# Mutating a nanobody against a bacterial DUF2203 family protein

The target is a bacterial DUF2203 family protein, or one domain of it: MRVFTLKEARDLLVKIKPIAEDIRHKKEELRNLYEELNAQEDELEQMYVKTRIKELEAQIKRHLARIEELGGVIKGLDPLLVDFLSEHNGRYIWLCWKEDEETIMYWHELNEGFAGRRPVEELEESETLF

The starting nanobody is: EVQLVESGGGLVQAGGSLRLSCVASGIKIYLHRMAWYRQPPGNERDWVATILLGITKYADSVKGRFTVSRDNAKNTLYLQMNSLEPEDTATYYCWDGQNGIWGQGTLVTVSS

Predicted structure:
């Protein structure tokens, strides 16, 4: 698995953000389709909605593959979270980007997720103390 | 608060089957990267399977025997385990990769 510096991961966001925006729109459509499916009692209409769901999920999957080819790890879609493996002081960490954030501003431990995010300035502050 | 509750573990003879469940609250799992891990006695947790939007991946040791799936209406993640072997004995954990949250685990014991 590729290891990224903060700068490398931030530079990749230029390519990832357009993909993320399209995923954002498709997620909203997907939510609407699941709501429609849950409300629908007619078998023929359910079949049409299920087909549309499958097509939309396939489109989202192709976008996720593009992000993974760039080296991002998709942690979830609600919200979209893209992590980049990085190294600080001899150990691995996740650099974490959430959709709609301007840049990568947070990191977390390998065994944590969104709730464990801390500012990337902590990485610089540790280095500065030396 | 996000909670994950596993169930379905137990004692089973080699060659048998079990289905594990993980009921989630505080999240809607269909948009999260969800996974199963297992911890054999005296060992570290090992990755078993992952699911995101119907994309599944499996550890080589369980490929073809285990199937991860989900039921979005019940907000529940499943692990169907077939052709169980004594080496599958472990505590099985549900994991929400988006939040880094673990369930409490369910014990599976496979006897020879």
């Amino acid at each position: 698995m590729r290891v990224f510096t903060l700068k490398e991961a931030r530079d990749l966001l230029v390519k990832i953000k357009p993909i993320a925006e399209d995923i954002r729109h498709k997620k909203e459509e997907l939510r609407n389709l699941y709501e429609e499916l849950n409300a629908q009692e007619d078998e023929l209409e359910q079949m049409y909605v299920k087909t549309r769901i499958k097509e939309l999920e396939a489109q989202i999957k192709r976008h996720l593959a593009r992000i993974e080819e760039l080296g991002g790890v998709i942690k979830g879609l609600d919200p979209l979270l893209v992590d980049f493996l990085s190294e600080h002081n001899g150990r691995y960490i996740w650099l974490c980007w959430k959709e709609d954030e301007e840049t990568i501003m947070y990191w977390h431990e390998l065994n944590e997720g969104f709730a464990g995010r801390r500012p990337v300035e902590e990485l610089e502050e540790s280095e500065t103390l030396f | 608060e996000v909670q994950l509750v596993e169930s379905g573990g137990g004692l089973v003879q080699a060659g048998g089957s079990l289905r594990l469940s993980c009921v989630a609250s505080g999240i809607k799992i269909y948009l999260h990267r969800m996974a199963w891990y297992r911890q054999p006695p005296g060992n570290e947790r090992d990755w078993v399977a992952t699911i995101l939007l119907g994309i599944t991946k499996y550890a080589d040791s369980v490929k073809g025997r285990f199937t991860v799936s989900r039921d979005n209406a019940k907000n529940t993640l499943y692990l169907q385990m077939n052709s169980l072997e004594p080496e599958d004995t472990a505590t099985y954990y549900c994991w929400d990769g988006q939040n880094g949250i673990w369930g409490q685990g369910t014990l599976v014991t496979v006897s020879s």

Every structure and outcome here is a model's prediction, and none has been measured.

## CDR2 and the target's helices

The binder's L53, in CDR2, rests against target I60 and L77 and makes a backbone hydrogen bond to K61. Is predicted binding diminished in the L53F mutant? No, it is enhanced, and L53F is kept. The ring reaches target L30, E57, I60, K61, L64 and L77, probably filling a largely hydrophobic pocket better than leucine does. Elsewhere, binder R33 gains a salt bridge with target E68.

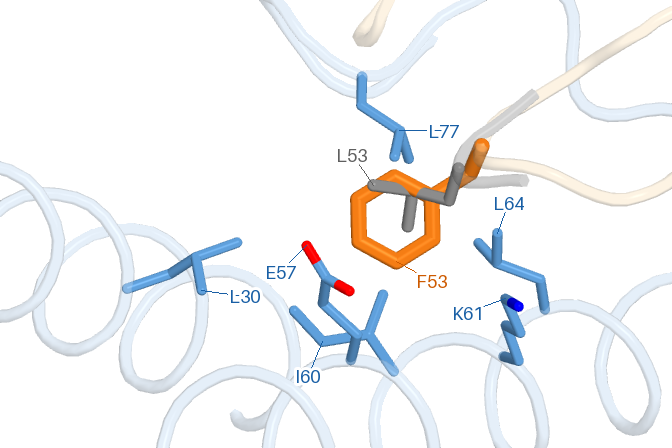
L53F is shown with the old side chain in gray, the new one in orange, and target L30, E57, I60, K61, L64 and L77 in blue. In every panel, a dashed line is a polar contact in that particular model; the discussion ignores those that don't recur across predictions.

## The target's strand and its surroundings

Binder R33, in CDR1, pairs with target E68, lies against K75 and hydrogen-bonds to the backbones of I74 and K75. Binder N99, in CDR3, grazes target G113. Is R33G/N99Q predicted to improve on the best design so far? No, it is roughly equal and is set aside. Glycine keeps only the backbone bond to K75, while Q99 skims target F114 and A115. The salt bridge may be dispensable, or new contacts from binder Q98 may compensate.

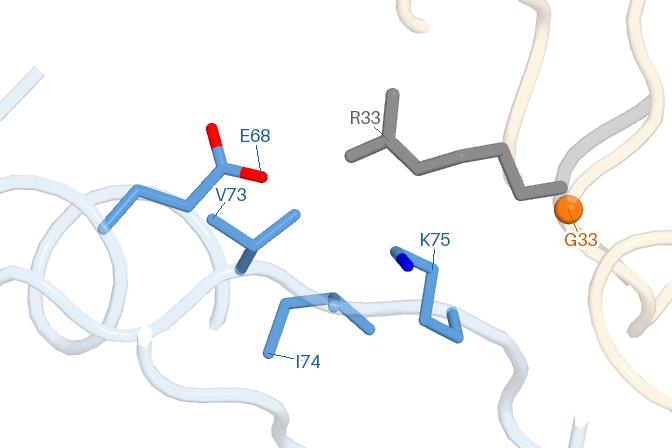
R33G is shown with target E68, V73, I74 and K75.

What does R33H, replacing that same arginine alone, do to modelled binding strength? It decreases sharply. Histidine still touches target K75 but loses the salt bridge and both backbone bonds. Since even glycine holds the bond to K75, a rigid ring may sit awkwardly against this strand.

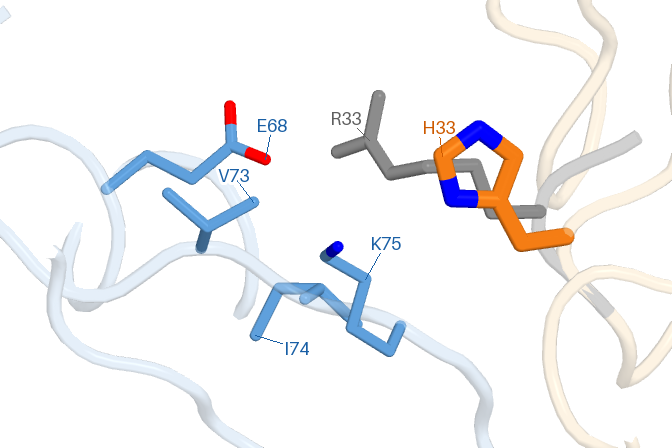
R33H is shown beside target E68, V73, I74 and K75.

Binder Q98, in CDR3, lies against target L81 and hydrogen-bonds to the backbones of D78 and F114. Does Q98D diminish predicted binding? Yes, greatly. The nanobody adopts a different pose, with D98 forming a salt bridge to target K61. The original site probably disfavors a short, charged side chain near hydrophobic L81 and acidic D78.

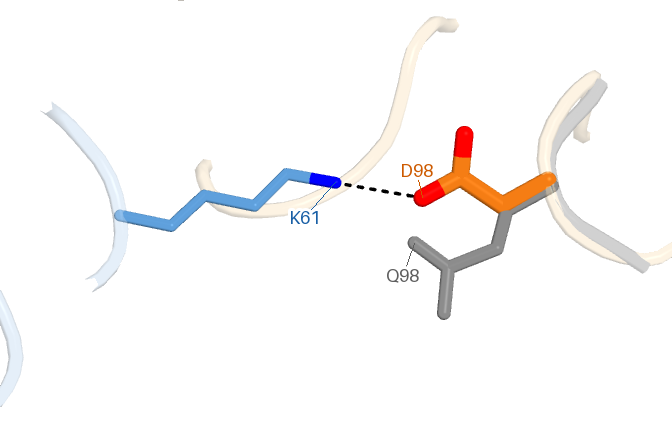
Q98D is shown with target K61, the old binder laid onto the new pose.

Binder I55, in CDR2, leans on target K61. Would you expect I55D to be an improvement? The prediction is roughly equal, so isoleucine stays. Aspartate forms a salt bridge with K61, while binder Y30 loses a hydrogen bond to target E57. The new charge pair may merely repay what is given up.

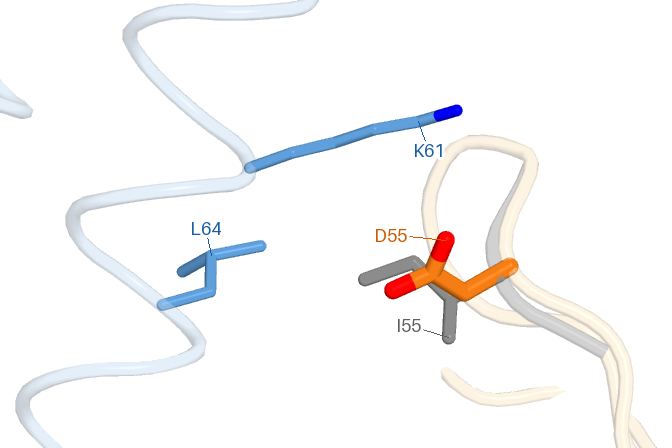
I55D is shown with target K61 and L64.

Return to binder R33, which links target E68 with I74 and K75. How does R33K affect computed binding strength? It decreases. Lysine preserves the positive charge and the strand contacts, but not the salt bridge. That loss is an incomplete explanation, because the glycine mutant also lacks the bridge and holds level.

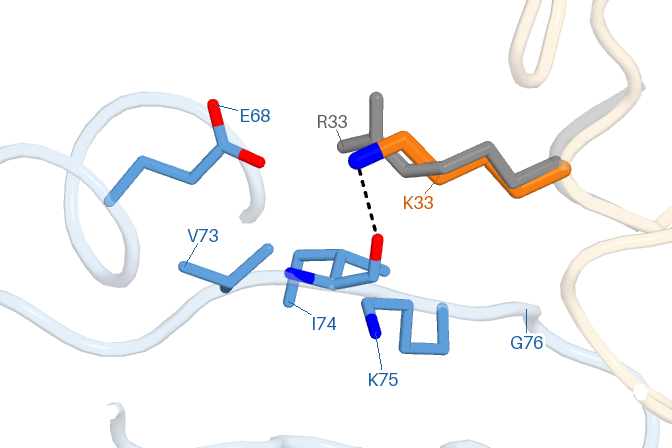
R33K is shown with target E68, I74, K75 and G76.

## CDR1 and CDR2 around target L77

Binder L31, in CDR1, touches target L77 and D78 and shares a backbone hydrogen bond with L77. Binder K57, in CDR2, scarcely reaches target E68. Is predicted binding diminished in L31W/K57R? No, it is greatly enhanced, and both mutations are carried forward. Tryptophan keeps leucine's contacts and adds target K27 and R31, while R57 forms a salt bridge with E68. The broad ring against long side chains could help, as could the charge pair, but their shares cannot be separated.

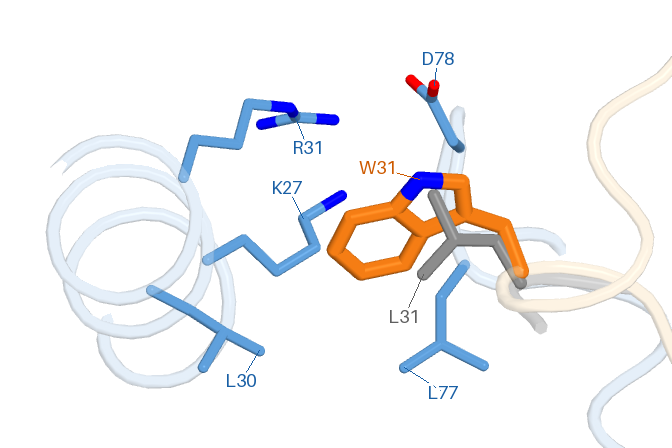
L31W is shown with target K27, L30, R31, L77 and D78.

Binder F53 occupies the pocket between the target's helices and L77, and binder G100, in CDR3, brushes target N111, E112 and G113. Is F53T/G100V predicted to be an improvement? No, it is a large step backward. Threonine touches only L77, while valine settles against E112 and G113. Emptying the pocket is the likelier cause, though valine may contribute.

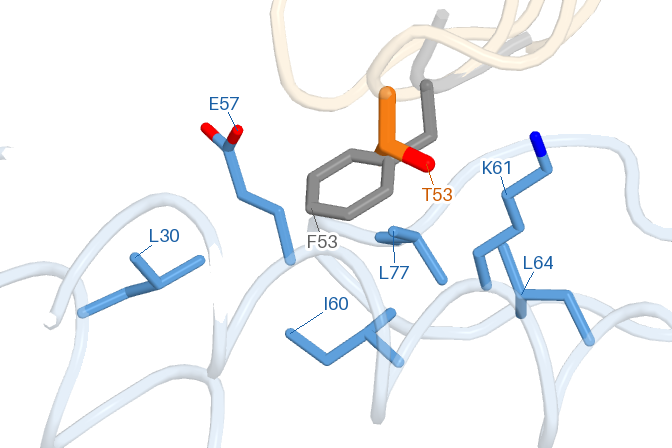
F53T is shown with target L30, E57, I60, K61, L64 and L77.

Next to the pocket-filling F53, binder G54 makes faint contact with target K61. What is the impact of F53Y/G54D on predicted binding? It falls steeply. Tyrosine retains target E57, K61 and L77 but loses hydrophobic L30, I60 and L64, and D54 lies against K61. The hydroxyl may be unwelcome in the pocket, or losing glycine may strain the loop.

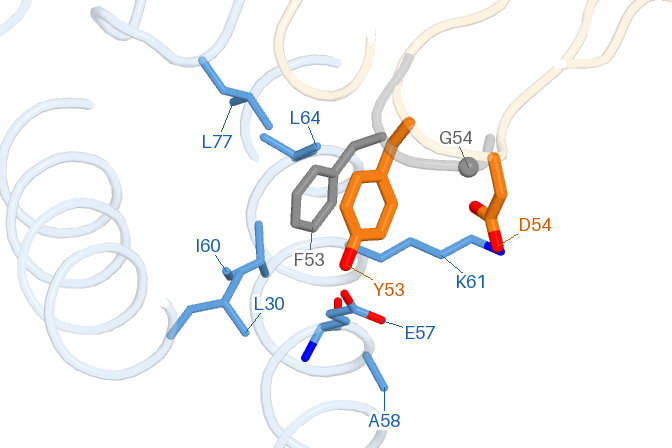
F53Y/G54D is shown with target L30, E57, I60, K61, L64 and L77.

## CDR3 and CDR2 across the site

Binder N99 and G100 only skim the target loop from N111 to F114. Does N99G/G100R diminish modelled binding? Yes, by a wide margin. G99 has no lasting contact, while R100 hydrogen-bonds to the backbone of target N111 and touches E112. Meanwhile, binder R33 and Q98 both lose backbone bonds to target K75, suggesting that the altered loop loosens the hold on the strand.

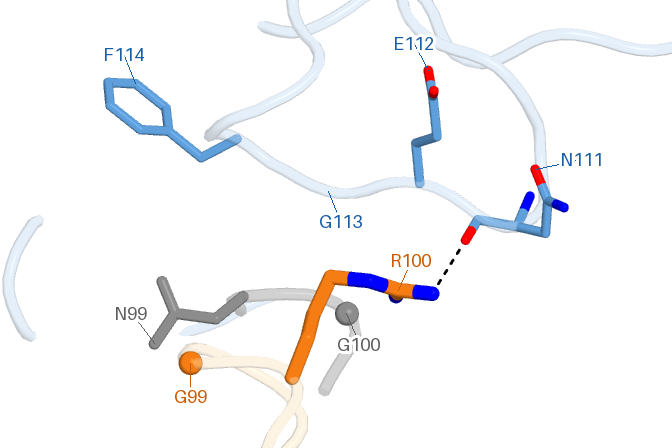
N99G/G100R is shown with target N111, E112, G113 and F114.

Take binder F53, among target L30, I60, L64 and L77, together with the lightly engaged N99. Should we expect F53D/N99S to beat the best design so far? No, it is predicted to be far worse. The model finds no reliable placement, so no new contacts can be read. A charge in the hydrophobic pocket is a plausible cause, although N99S is not tested alone.

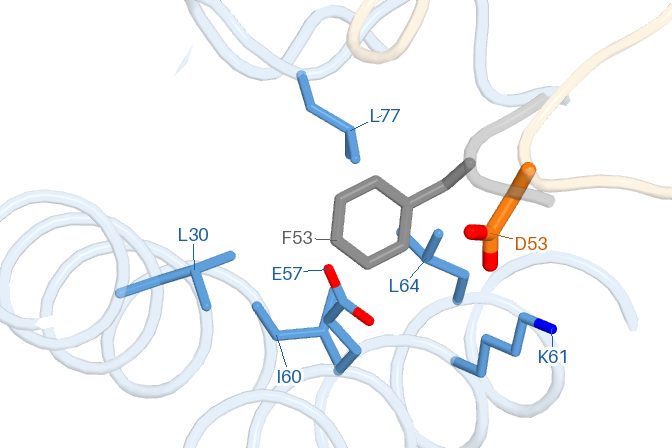
F53D is shown with target L30, E57, I60, K61, L64 and L77.

Binder L52, in CDR2, touches target I74, while G100 again just skirts the loop around target E112. What does L52F/G100A do to predicted binding strength? It decreases. Yet phenylalanine reaches target L64, I74, G76 and L77, and alanine meets E112. These added contacts do not explain the decline.

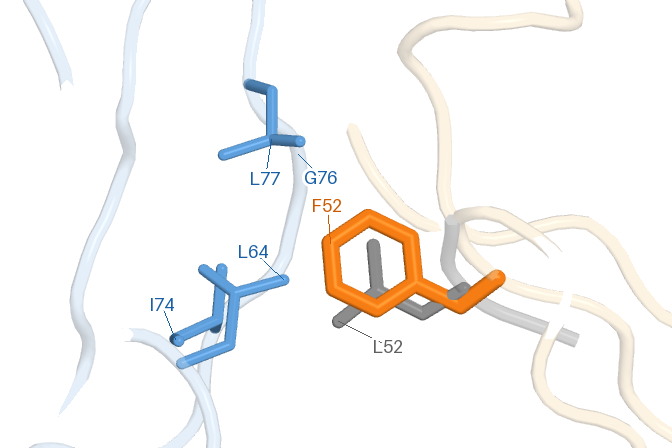
L52F is shown with target L64, I74, G76 and L77.

## Along target K75 and the neighboring loops

In the best design so far, binder R33 holds target I74 and K75 but has no salt bridge to E68. Is computed binding diminished by R33D? Yes, it is. Aspartate keeps the K75 contacts and loses the hydrogen bond to the I74 backbone. Glycine also lacks that bond without evident cost, so repulsion from nearby E68 may matter more.

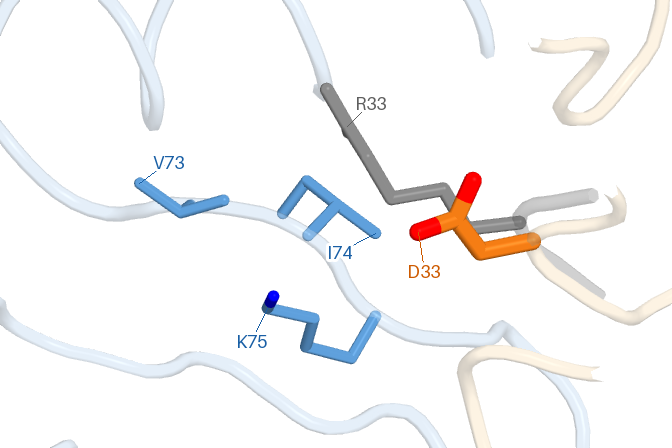
R33D is shown with target V73, I74 and K75.

Binder H32, in CDR1, grazes target K75 and G76. Binder Q98 now rests on target G76 and L81 and bonds to the backbones of K75, D78 and F114. Is H32N/Q98F predicted to be an improvement? Yes, and both mutations are kept. F98 lies against target K75, P79, L81 and F114 and retains the backbone bond to F114, while N32 remains peripheral. An aromatic ring plausibly suits this mostly nonpolar patch, though H32N may share the credit.

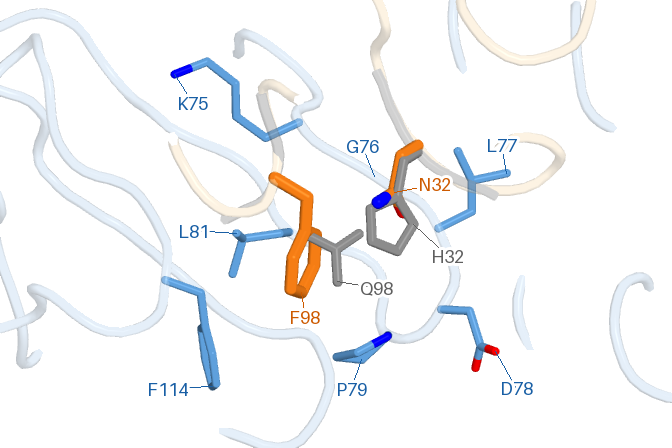
H32N/Q98F is shown with target K75, G76, D78, P79, L81 and F114.

Binder W31 now covers target K27, L77 and D78, and G54 sits at the fringe of target K61. How does W31F/G54L change modelled binding strength? It weakens. F31 keeps L77 and D78 but loses K27, L54 meets target E57, and binder Y30 slips off target L30. The smaller ring may lack reach, or the CDR2 loop may prefer glycine.

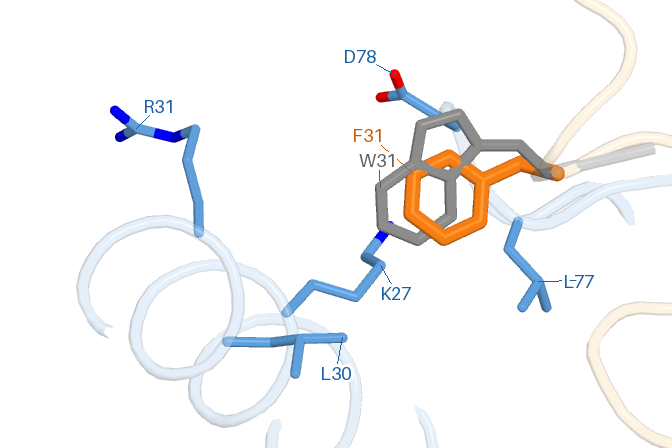
W31F is shown with target K27, L30, R31, L77 and D78.

Binder N32 lightly touches target K75 and G76, while R33 once more pairs with E68 as well as holding the strand. Does N32D/R33F diminish predicted binding? Yes, severely, and no dependable pose emerges. Trouble with a ring at position 33 would echo R33H, but there are no contacts to confirm it, and the new charge at 32 could also hurt.

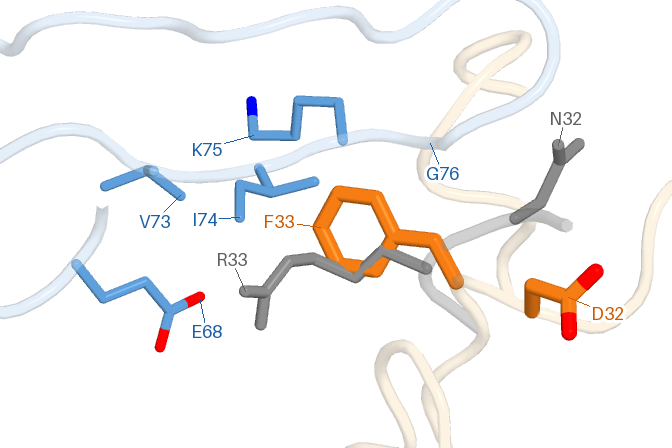
N32D/R33F is laid onto the earlier design's pose, with target E68, V73, I74, K75 and G76.

Binder L52 now rests on target I74 and L77, near R33 and its bonds to E68, I74 and K75. Is R33H/L52W expected to improve the design? No, it is a large step backward. Histidine keeps the strand contacts this time but loses the salt bridge, and tryptophan meets target L64, E68 and I74 while leaving L77. R33H is already harmful alone in an earlier design, and bulk at 52 may add crowding.

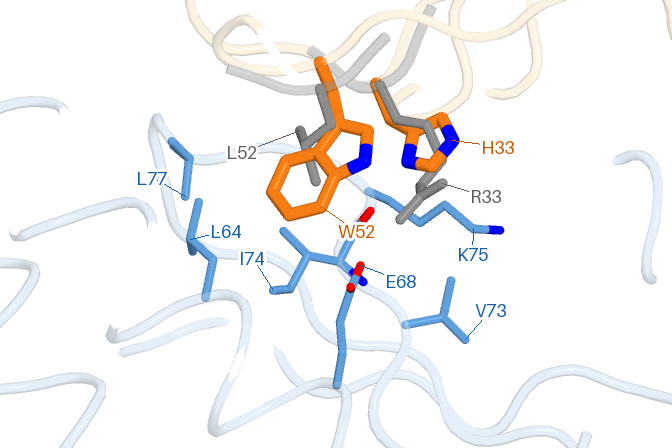
R33H/L52W is shown with target L64, E68, I74, K75 and L77.

Binder F53 fills the helical pocket, and F98 covers target K75, P79, L81 and F114. What is the impact of F53L/F98I on predicted binding strength? It drops sharply. L53 loses target L30, L64 and L77, while I98 gains G76 but no longer nestles against P79 or F114, though its backbone bond survives. Both replacements are hydrophobic, so size and shape probably matter, as L53F alone suggests for the pocket.

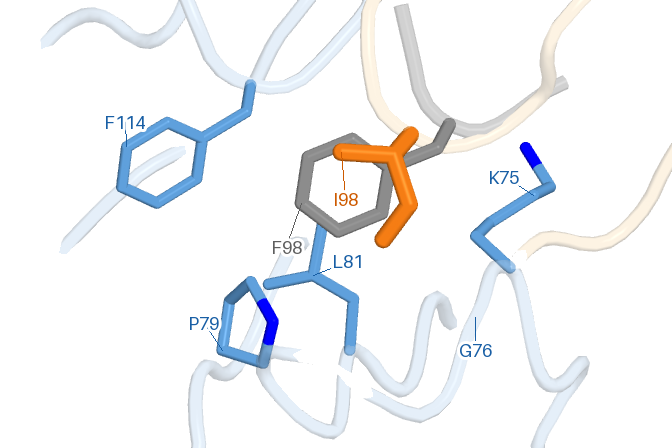
F98I is shown with target K75, G76, P79, L81 and F114.

## The whole interface

The best design overall carries L31W/H32N/L53F/K57R/Q98F and is predicted to bind far better than the starting nanobody.

Its sequence is: EVQLVESGGGLVQAGGSLRLSCVASGIKIYWNRMAWYRQPPGNERDWVATILFGITRYADSVKGRFTVSRDNAKNTLYLQMNSLEPEDTATYYCWDGFNGIWGQGTLVTVSS

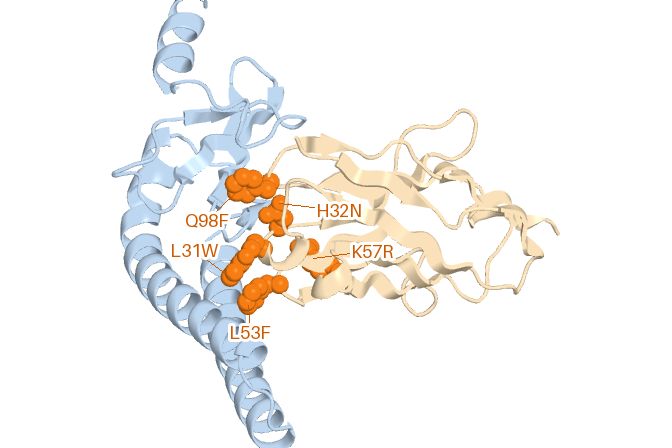
The final complex is shown with the target in pale blue, the binder in pale orange, and side chains that differ from the start as orange spheres.

What, then, does this target want? The predictions favor an aromatic side chain from each CDR. The clearest case is phenylalanine at binder position 53, among target L30, I60, L64 and L77. Tryptophan at 31, reaching target K27, and phenylalanine at 98, against target P79, L81 and F114, are also favored, though each arrives with a partner mutation. One of those partners, binder R57, is not among the final design's main contacts.

Around these rings, the predictions favor keeping the backbone hydrogen bonds from binder positions 31, 33 and 98 to target L77, K75 and F114, respectively. Nothing tried at 33 beats arginine. Binder Y30, L52 and I55 complete the surface, with aspartate tolerated at 55.

In the binder, the predictions argue against smaller or more polar residues at 53, aspartate at 98, and rings, lysine or aspartate at 33. Mutants that enlarge L52 or replace G54 or G100 also fare worse, though always alongside another mutation. Extra contacts alone are no assurance of better predicted binding.